# Side-chain replacements in a minibinder against a MerR family regulator

Target, a MerR family transcriptional regulator from the Terrabacteria group (possibly one domain of it): MGLFNKGEDVPRYVISVAARLVGTTPHKLRAYERAGLISPARTEGNIRLYSDRDIQRLRRINALTQRGVNLAGVKLILEMEEKRGGR

Starting design, a 91-residue minibinder: SEVEEALFYVKIEGMVLVHELAKKGSVSPEDLARFERAVREALRKAEEAGLAHVDAEAFIREVESHLPEGTKEAARRIVNLTLDLIDRVRQ

Predicted complex (target, then binder):
Amino acid sequence: MGLFNKGEDVPRYVISVAARLVGTTPHKLRAYERAGLISPARTEGNIRLYSDRDIQRLRRINALTQRGVNLAGVKLILEMEEKRGGR
Amino acid sequence: SEVEEALFYVKIEGMVLVHELAKKGSVSPEDLARFERAVREALRKAEEAGLAHVDAEAFIREVESHLPEGTKEAARRIVNLTLDLIDRVRQ
Repeated sequence: MGLFNKGEDVPRYVISVAARLVGTTPHKLRAYERAGLISPARTEGNIRLYSDRDIQRLRRINALTQRGVNLAGVKLILEMEEKRGGR
Repeated sequence: SEVEEALFYVKIEGMVLVHELAKKGSVSPEDLARFERAVREALRKAEEAGLAHVDAEAFIREVESHLPEGTKEAARRIVNLTLDLIDRVRQ
């Protein structure tokens, strides 16, 4: 870790804004979370907040599903990237 | 940036190939062509931006050499090759 390089992990976006940034619907974002593909931060009032890193991951998930990769396949792909040192 | 957006599509099209290999043991010609176009476009933009000078055709030939295997190991090699390419451009 070393030096401060933090801004991508700061929770920033409520679900409606995150959906717009990703190009999808809040419904799909909740489905991705239920499938274990994303885990956004929550406020004390239980409101989801997405970071810039979450947005990057969600864009990847959404693009793969639009190309016909099912959610199980997406999960496998993301796990393979993480073992390689993914982003 | 334009380079980062292009690299995003290289990653996506590469992962589509990986999914097809893992599921079917082969890739469709259309999906391979999409990946190849994404790679050429990203490397062209990286060169224009002064970020990297990578031989796109050599990279594509290396990816293609793993396709006949149709195995999970081939799929992992393609993931690694694609991520290595992205890292080289981002340097």

The site is mostly helical. On the target, Arg59, Arg60, Arg67, Glu81 and Arg84 provide charges, while Ala63, Leu64, Val69 and Ile77 offer nonpolar surface. The starting binder meets most of these with helix 1, while helix 2 also reaches target Arg67 and helix 4 lies against target Arg84. All structures and changes in binding described here are computed, not measured.

## Trial 1: I12M

Binder Ile12, in helix 1, rests against target Arg60, Ala63 and Leu64. With methionine in its place, the modelled interaction gets much weaker. The variant cannot be placed reliably on the target, so its contacts are unknown. A longer, unbranched side chain may fit this spot poorly.

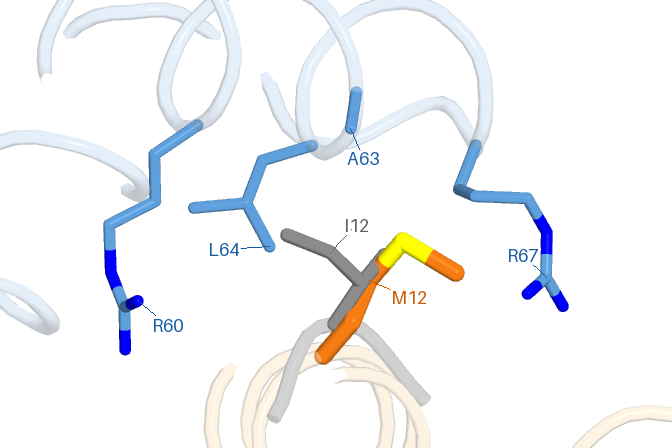
I12M is shown with the old side chain in gray, the new one in orange, and target Arg60, Ala63, Leu64 and Arg67 in blue. Dashes in these pictures mark polar contacts in a single prediction; only those that persist from model to model count as bonds in the text.

## Trial 2: F8L

Leucine replaces binder Phe8, a helix 1 residue that covers target Arg59, Arg60 and Ala63. The modelled interaction weakens, and no dependable binding arrangement emerges. Leucine is still nonpolar, but probably cannot match a flat ring lying along the arginine side chains.

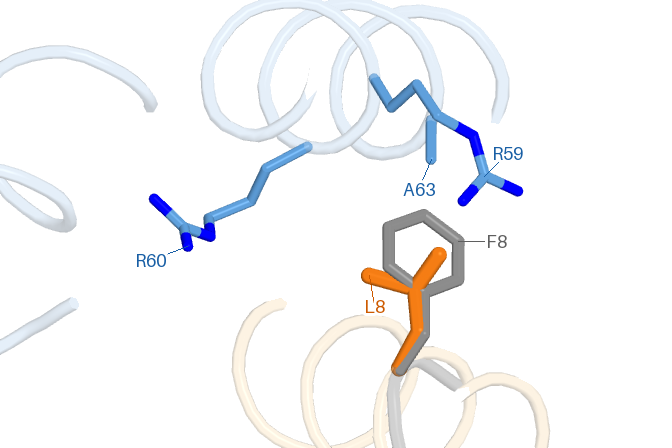
F8L is overlaid on the earlier design's pose, beside target Arg59, Arg60 and Ala63.

## Trial 3: V16P

Binder Val16, which touches target Arg67 from helix 1, becomes proline. The result is a far weaker modelled interaction, with the binder's position uncertain. Proline lacks the backbone NH needed for helical hydrogen bonding, so it likely distorts the main contact helix.

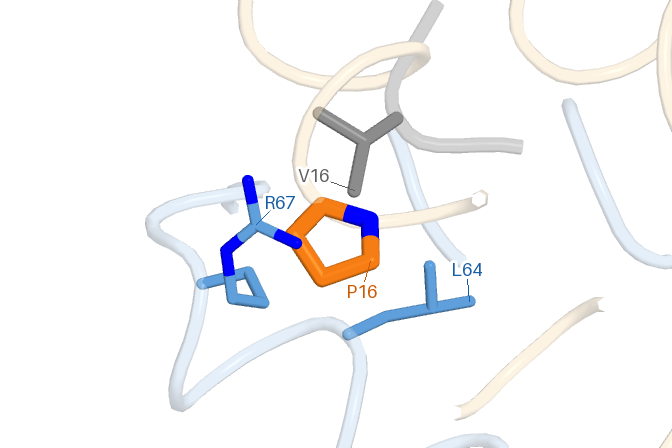
V16P is overlaid on the earlier design's pose, near target Leu64 and Arg67.

## Trial 4: F8Y

This replacement adds a hydroxyl to binder Phe8, the ring against target Arg59, Arg60 and Ala63. The predicted interaction gets weaker. There is no trustworthy complex to inspect, but the hydroxyl may lack either room or a hydrogen-bond partner.

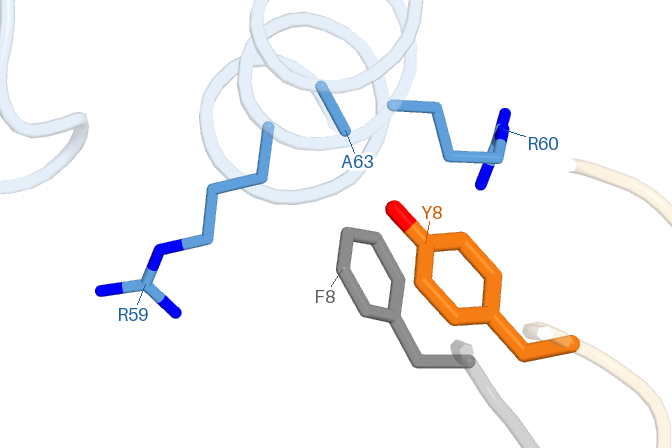
F8Y appears with target Arg59, Arg60 and Ala63.

## Trial 5: E36K

Binder Glu36, in helix 2, has no lasting contact with the target and is changed to lysine. The modelled interaction becomes much stronger, and E36K is carried forward.

Lys36 makes no steady contact either. Elsewhere, binder Asp87 gains a salt bridge to target Arg84, and binder Lys11 loses its hydrogen bond to the backbone of target Arg87. These contacts do not clearly explain so large a gain. The charge reversal may act indirectly, by altering how the binder's helices settle together.

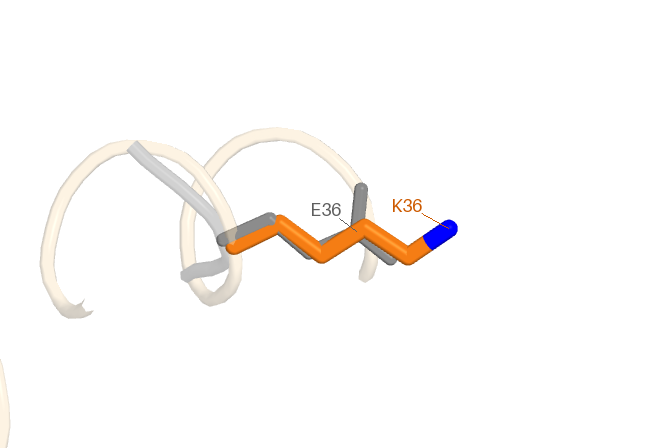
E36K is shown with no target residue near enough to draw.

## Trial 6: F8M

In the best design so far, methionine replaces binder Phe8, the ring over target Arg59, Arg60 and Ala63. The modelled interaction weakens sharply, and the binder has no reliable placement. A flexible chain is probably a poor substitute for the broad, rigid ring.

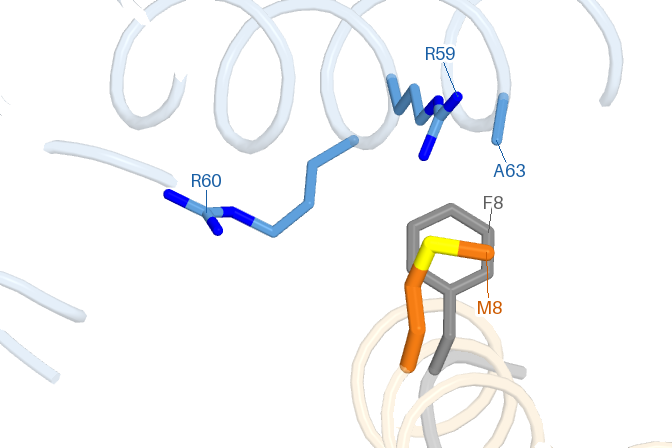
F8M is drawn beside target Arg59, Arg60 and Ala63.

## Trial 7: R34D

Binder Arg34, in helix 2, lies against target Arg67 despite their shared positive charge. Changing it to aspartate makes the modelled interaction much weaker.

Asp34 does form a salt bridge with target Arg67, and binder Asp87 now touches target Arg87, so the new contacts do not explain the loss. Possibly the long arginine's packing matters more than another acid, since binder Glu13 and Asp31 already pair with that target charge.

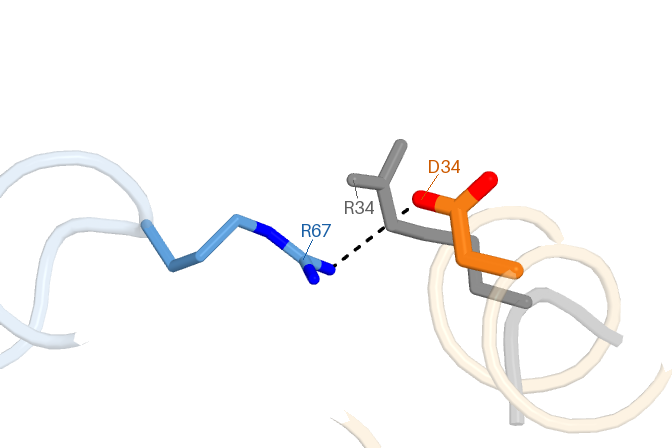
R34D is shown next to target Arg67.

## Trial 8: F8Y

Tyrosine again replaces binder Phe8 against target Arg59, Arg60 and Ala63, now with Lys36 present. The modelled interaction is far weaker than that of the best design so far. The complex is again uncertain, suggesting that the hydroxyl is a poor fit in either background.

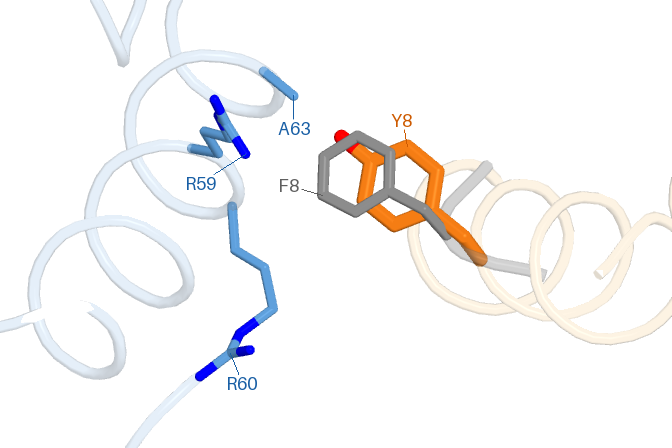
F8Y is seen with target Arg59, Arg60 and Ala63.

## Trial 9: D31W

Binder Asp31, in helix 2, forms a salt bridge with target Arg67. With tryptophan there, the predicted interaction gets much weaker.

Trp31 lies against target Arg67, as binder Ile12 now does too. Binder Met15, His19 and Arg34 lose their packing with target Leu64, Val69 and Arg67, respectively. The missing charge pair is a likely cause, and the bulky ring may also disturb its neighbours.

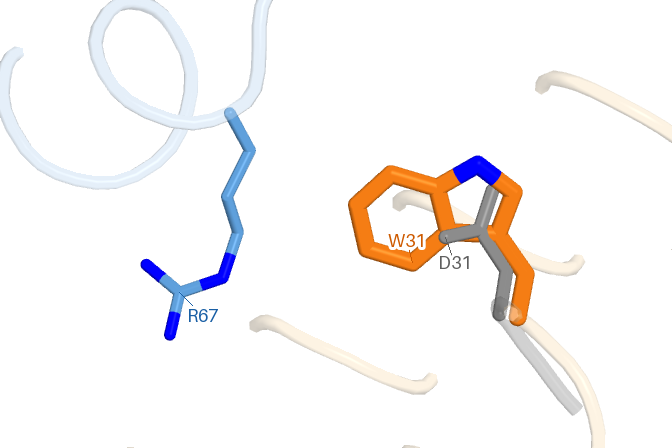
D31W appears beside target Arg67.

## Trial 10: H19Y

Tyrosine replaces binder His19, in helix 1, which at this stage touches target Val69, Gly73 and Ile77. The modelled interaction gets stronger, and H19Y is kept alongside E36K.

Tyr19 rests on target Val69 and Gly73, and binder Val79 gains contact with target Met80. Binder Lys11 loses a salt bridge to target Glu81, and binder Met15 leaves target Leu64. A larger aromatic ring may cover this uncharged patch better, although the shifts elsewhere could also contribute.

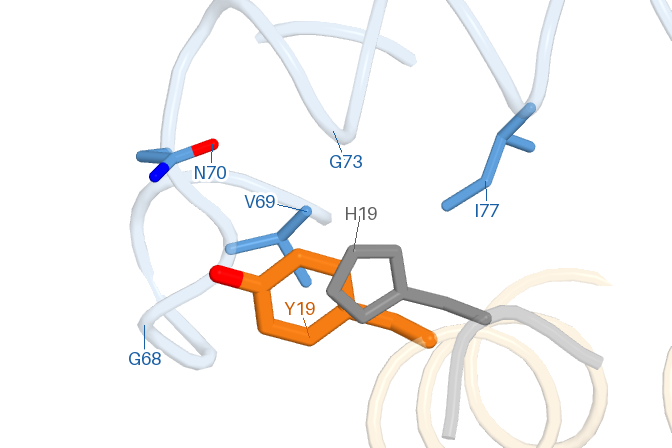
H19Y is shown with target Gly68, Val69, Asn70, Gly73 and Ile77.

## Trial 11: D31L

Binder Asp31, the helix 2 partner of target Arg67, becomes leucine. A much weaker modelled interaction follows.

Leu31 only grazes that arginine. Binder Lys11 regains its bridge to target Glu81 and binder Tyr19 reaches target Ile77, while binder Val79 parts from target Met80. Since both leucine and tryptophan fare badly, the negative charge is probably what matters here.

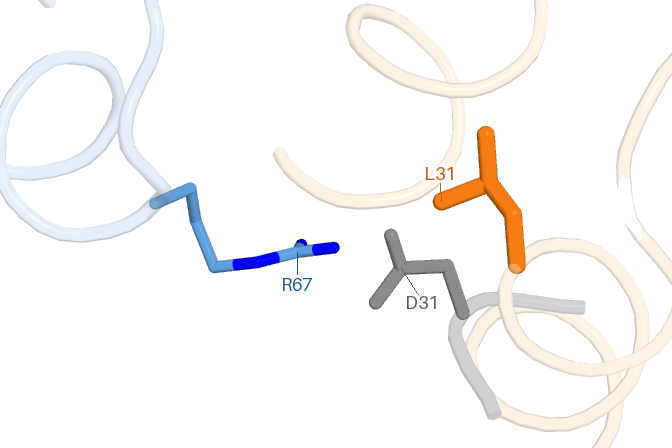
D31L is drawn with target Arg67.

## Trial 12: E13A

Binder Glu13 makes a salt bridge to target Arg67 from helix 1. Trimming it to alanine greatly weakens the modelled interaction. No reliable complex is predicted, which suggests that this charge pair helps to position the binder.

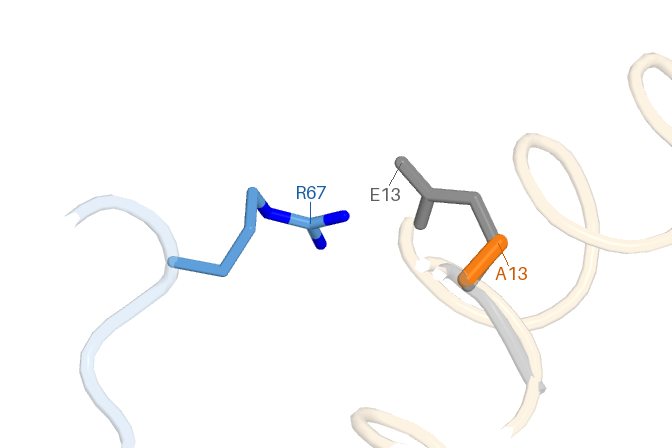
E13A is overlaid on the earlier design's pose, next to target Arg67.

## Trial 13: F8M

Methionine replaces binder Phe8 over target Arg59, Arg60 and Ala63, this time with both Lys36 and Tyr19 present. The modelled interaction gets far weaker.

Met8 holds no steady contact with the target. Binder Glu5 loses its salt bridge to target Arg59, and binder Ile12 loses touch with target Leu64. Binder Lys11 and Tyr19 gain contacts with target Glu81 and Ile77, respectively, without making up the loss. The phenyl ring seems to anchor this end of helix 1.

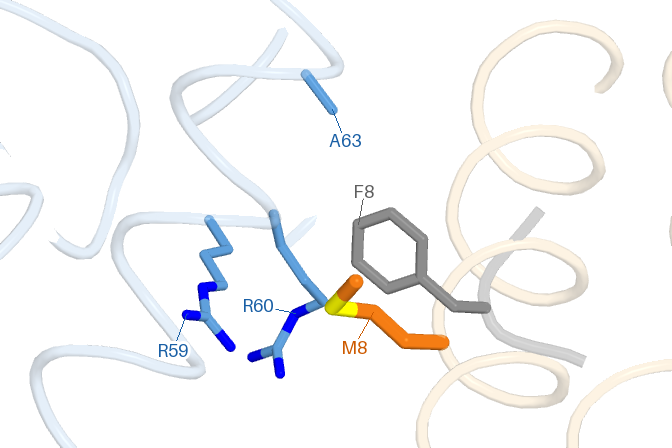
F8M appears alongside target Arg59, Arg60 and Ala63.

## Trial 14: E13F

Phenylalanine takes the place of binder Glu13, which pairs with target Arg67. The predicted interaction is much weaker, and the binding arrangement is unresolved. Neither a small nor a large nonpolar residue substitutes for glutamate, pointing to a need for its charge.

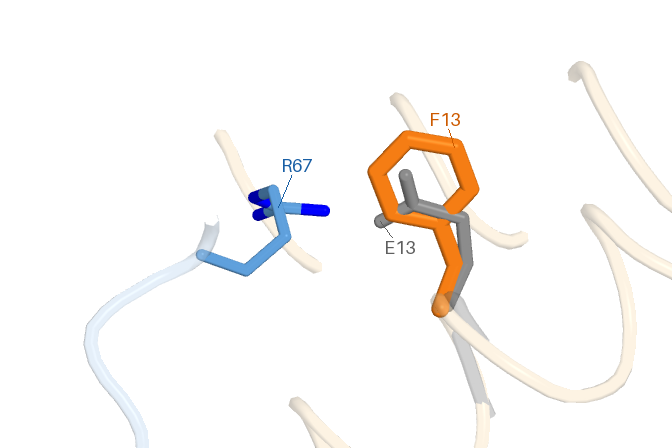
E13F is overlaid on the earlier design's pose, with target Arg67.

## Trial 15: K11H

Binder Lys11, in helix 1, lies against target Arg60, bringing like charges close together. With histidine there, the modelled interaction strengthens, and K11H joins the best design so far.

His11 keeps the contact with target Arg60 and hydrogen-bonds to target Glu81, while binder Glu5 loses its bridge to target Arg59. Histidine is mostly neutral, so it probably eases the repulsion while providing both packing and a polar partner.

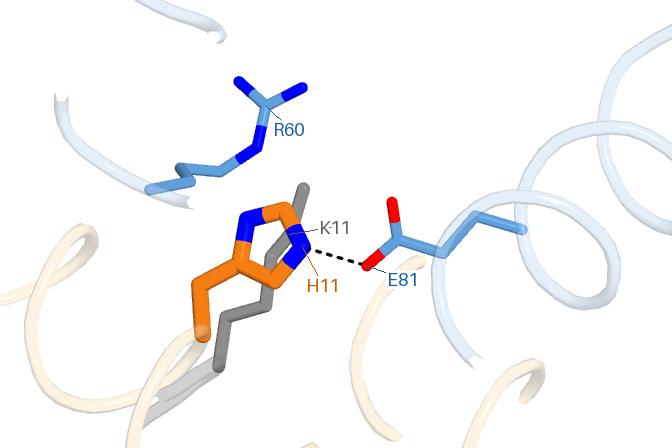
K11H is shown with target Arg60 and Glu81.

## Trial 16: I12V

Binder Ile12, against target Arg60, Ala63 and Leu64, is shortened to valine. The modelled interaction is essentially unchanged, and Ile12 stays.

Val12 touches only target Ala63, while the bridge from binder Glu5 to target Arg59 returns and may offset the lost packing. Taken with I12M, this suggests that a compact, branched shape suits the position.

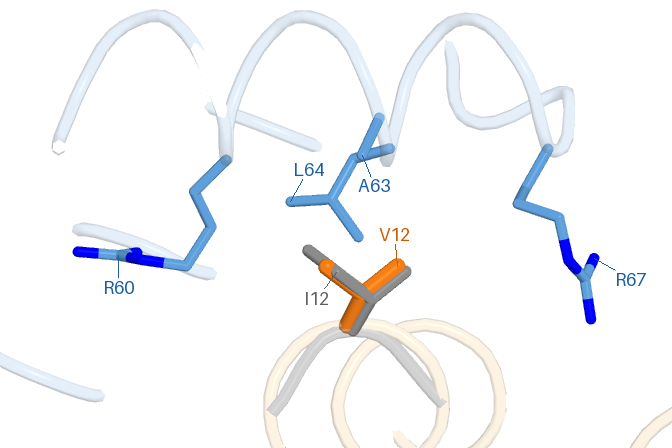
I12V is drawn with target Arg60, Ala63, Leu64 and Arg67.

## Trial 17: Y19F

This replacement removes the hydroxyl from binder Tyr19, which sits on target Val69 and Gly73. The strength of the modelled interaction stays about level, so Tyr19 is retained. Phe19 makes the same contacts, implying that the ring does the work.

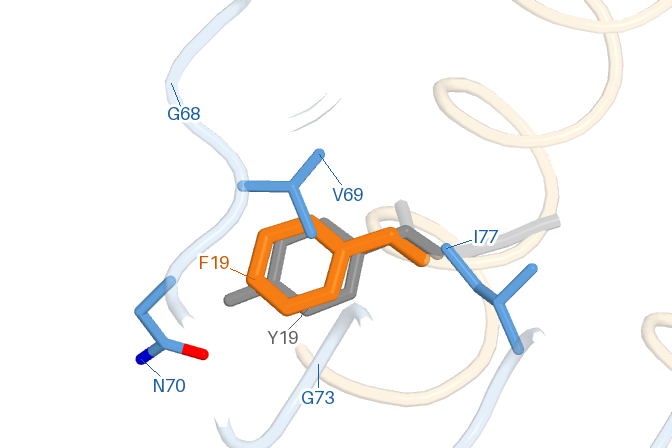
Y19F appears with target Gly68, Val69, Asn70, Gly73 and Ile77.

## Final design: K11H+H19Y+E36K

The best design overall has a confidently predicted interface and a much stronger modelled interaction than the starting design.

Final sequence: SEVEEALFYVHIEGMVLVYELAKKGSVSPEDLARFKRAVREALRKAEEAGLAHVDAEAFIREVESHLPEGTKEAARRIVNLTLDLIDRVRQ

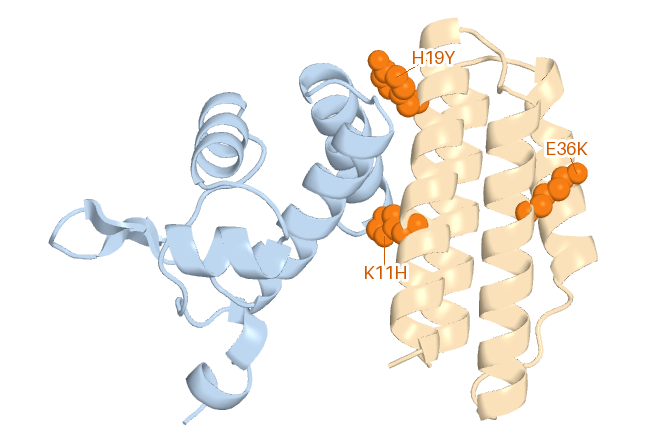
The final complex has the target in pale blue, the binder in pale orange, and the K11H+H19Y+E36K side chains as orange spheres.

## What this target wants from a binder

Along binder helix 1, the predictions favor phenylalanine at position 8, compact isoleucine or valine at 12, and tyrosine or phenylalanine at 19. At 11 they prefer histidine to lysine, between target Arg60 and Glu81. Around target Arg67 they favor acids at binder positions 13 and 31, with packing from Val16 and Arg34. Lysine is preferred to glutamate at 36, despite making no steady contact.

Other binder residues support the final model but are untested. Met15 touches target Ile77 and Glu81. In helix 4, Arg76 and Val79 meet target Met80, Asn80 and Leu83 lie against target Arg84, and Asp84 and Asp87 form salt bridges with that same arginine.

The predictions argue against leucine, methionine or tyrosine at binder position 8, methionine at 12, proline at 16, and nonpolar residues at 13 or 31. They also disfavor aspartate at 34, where the modelled interaction is much weaker despite an added salt bridge.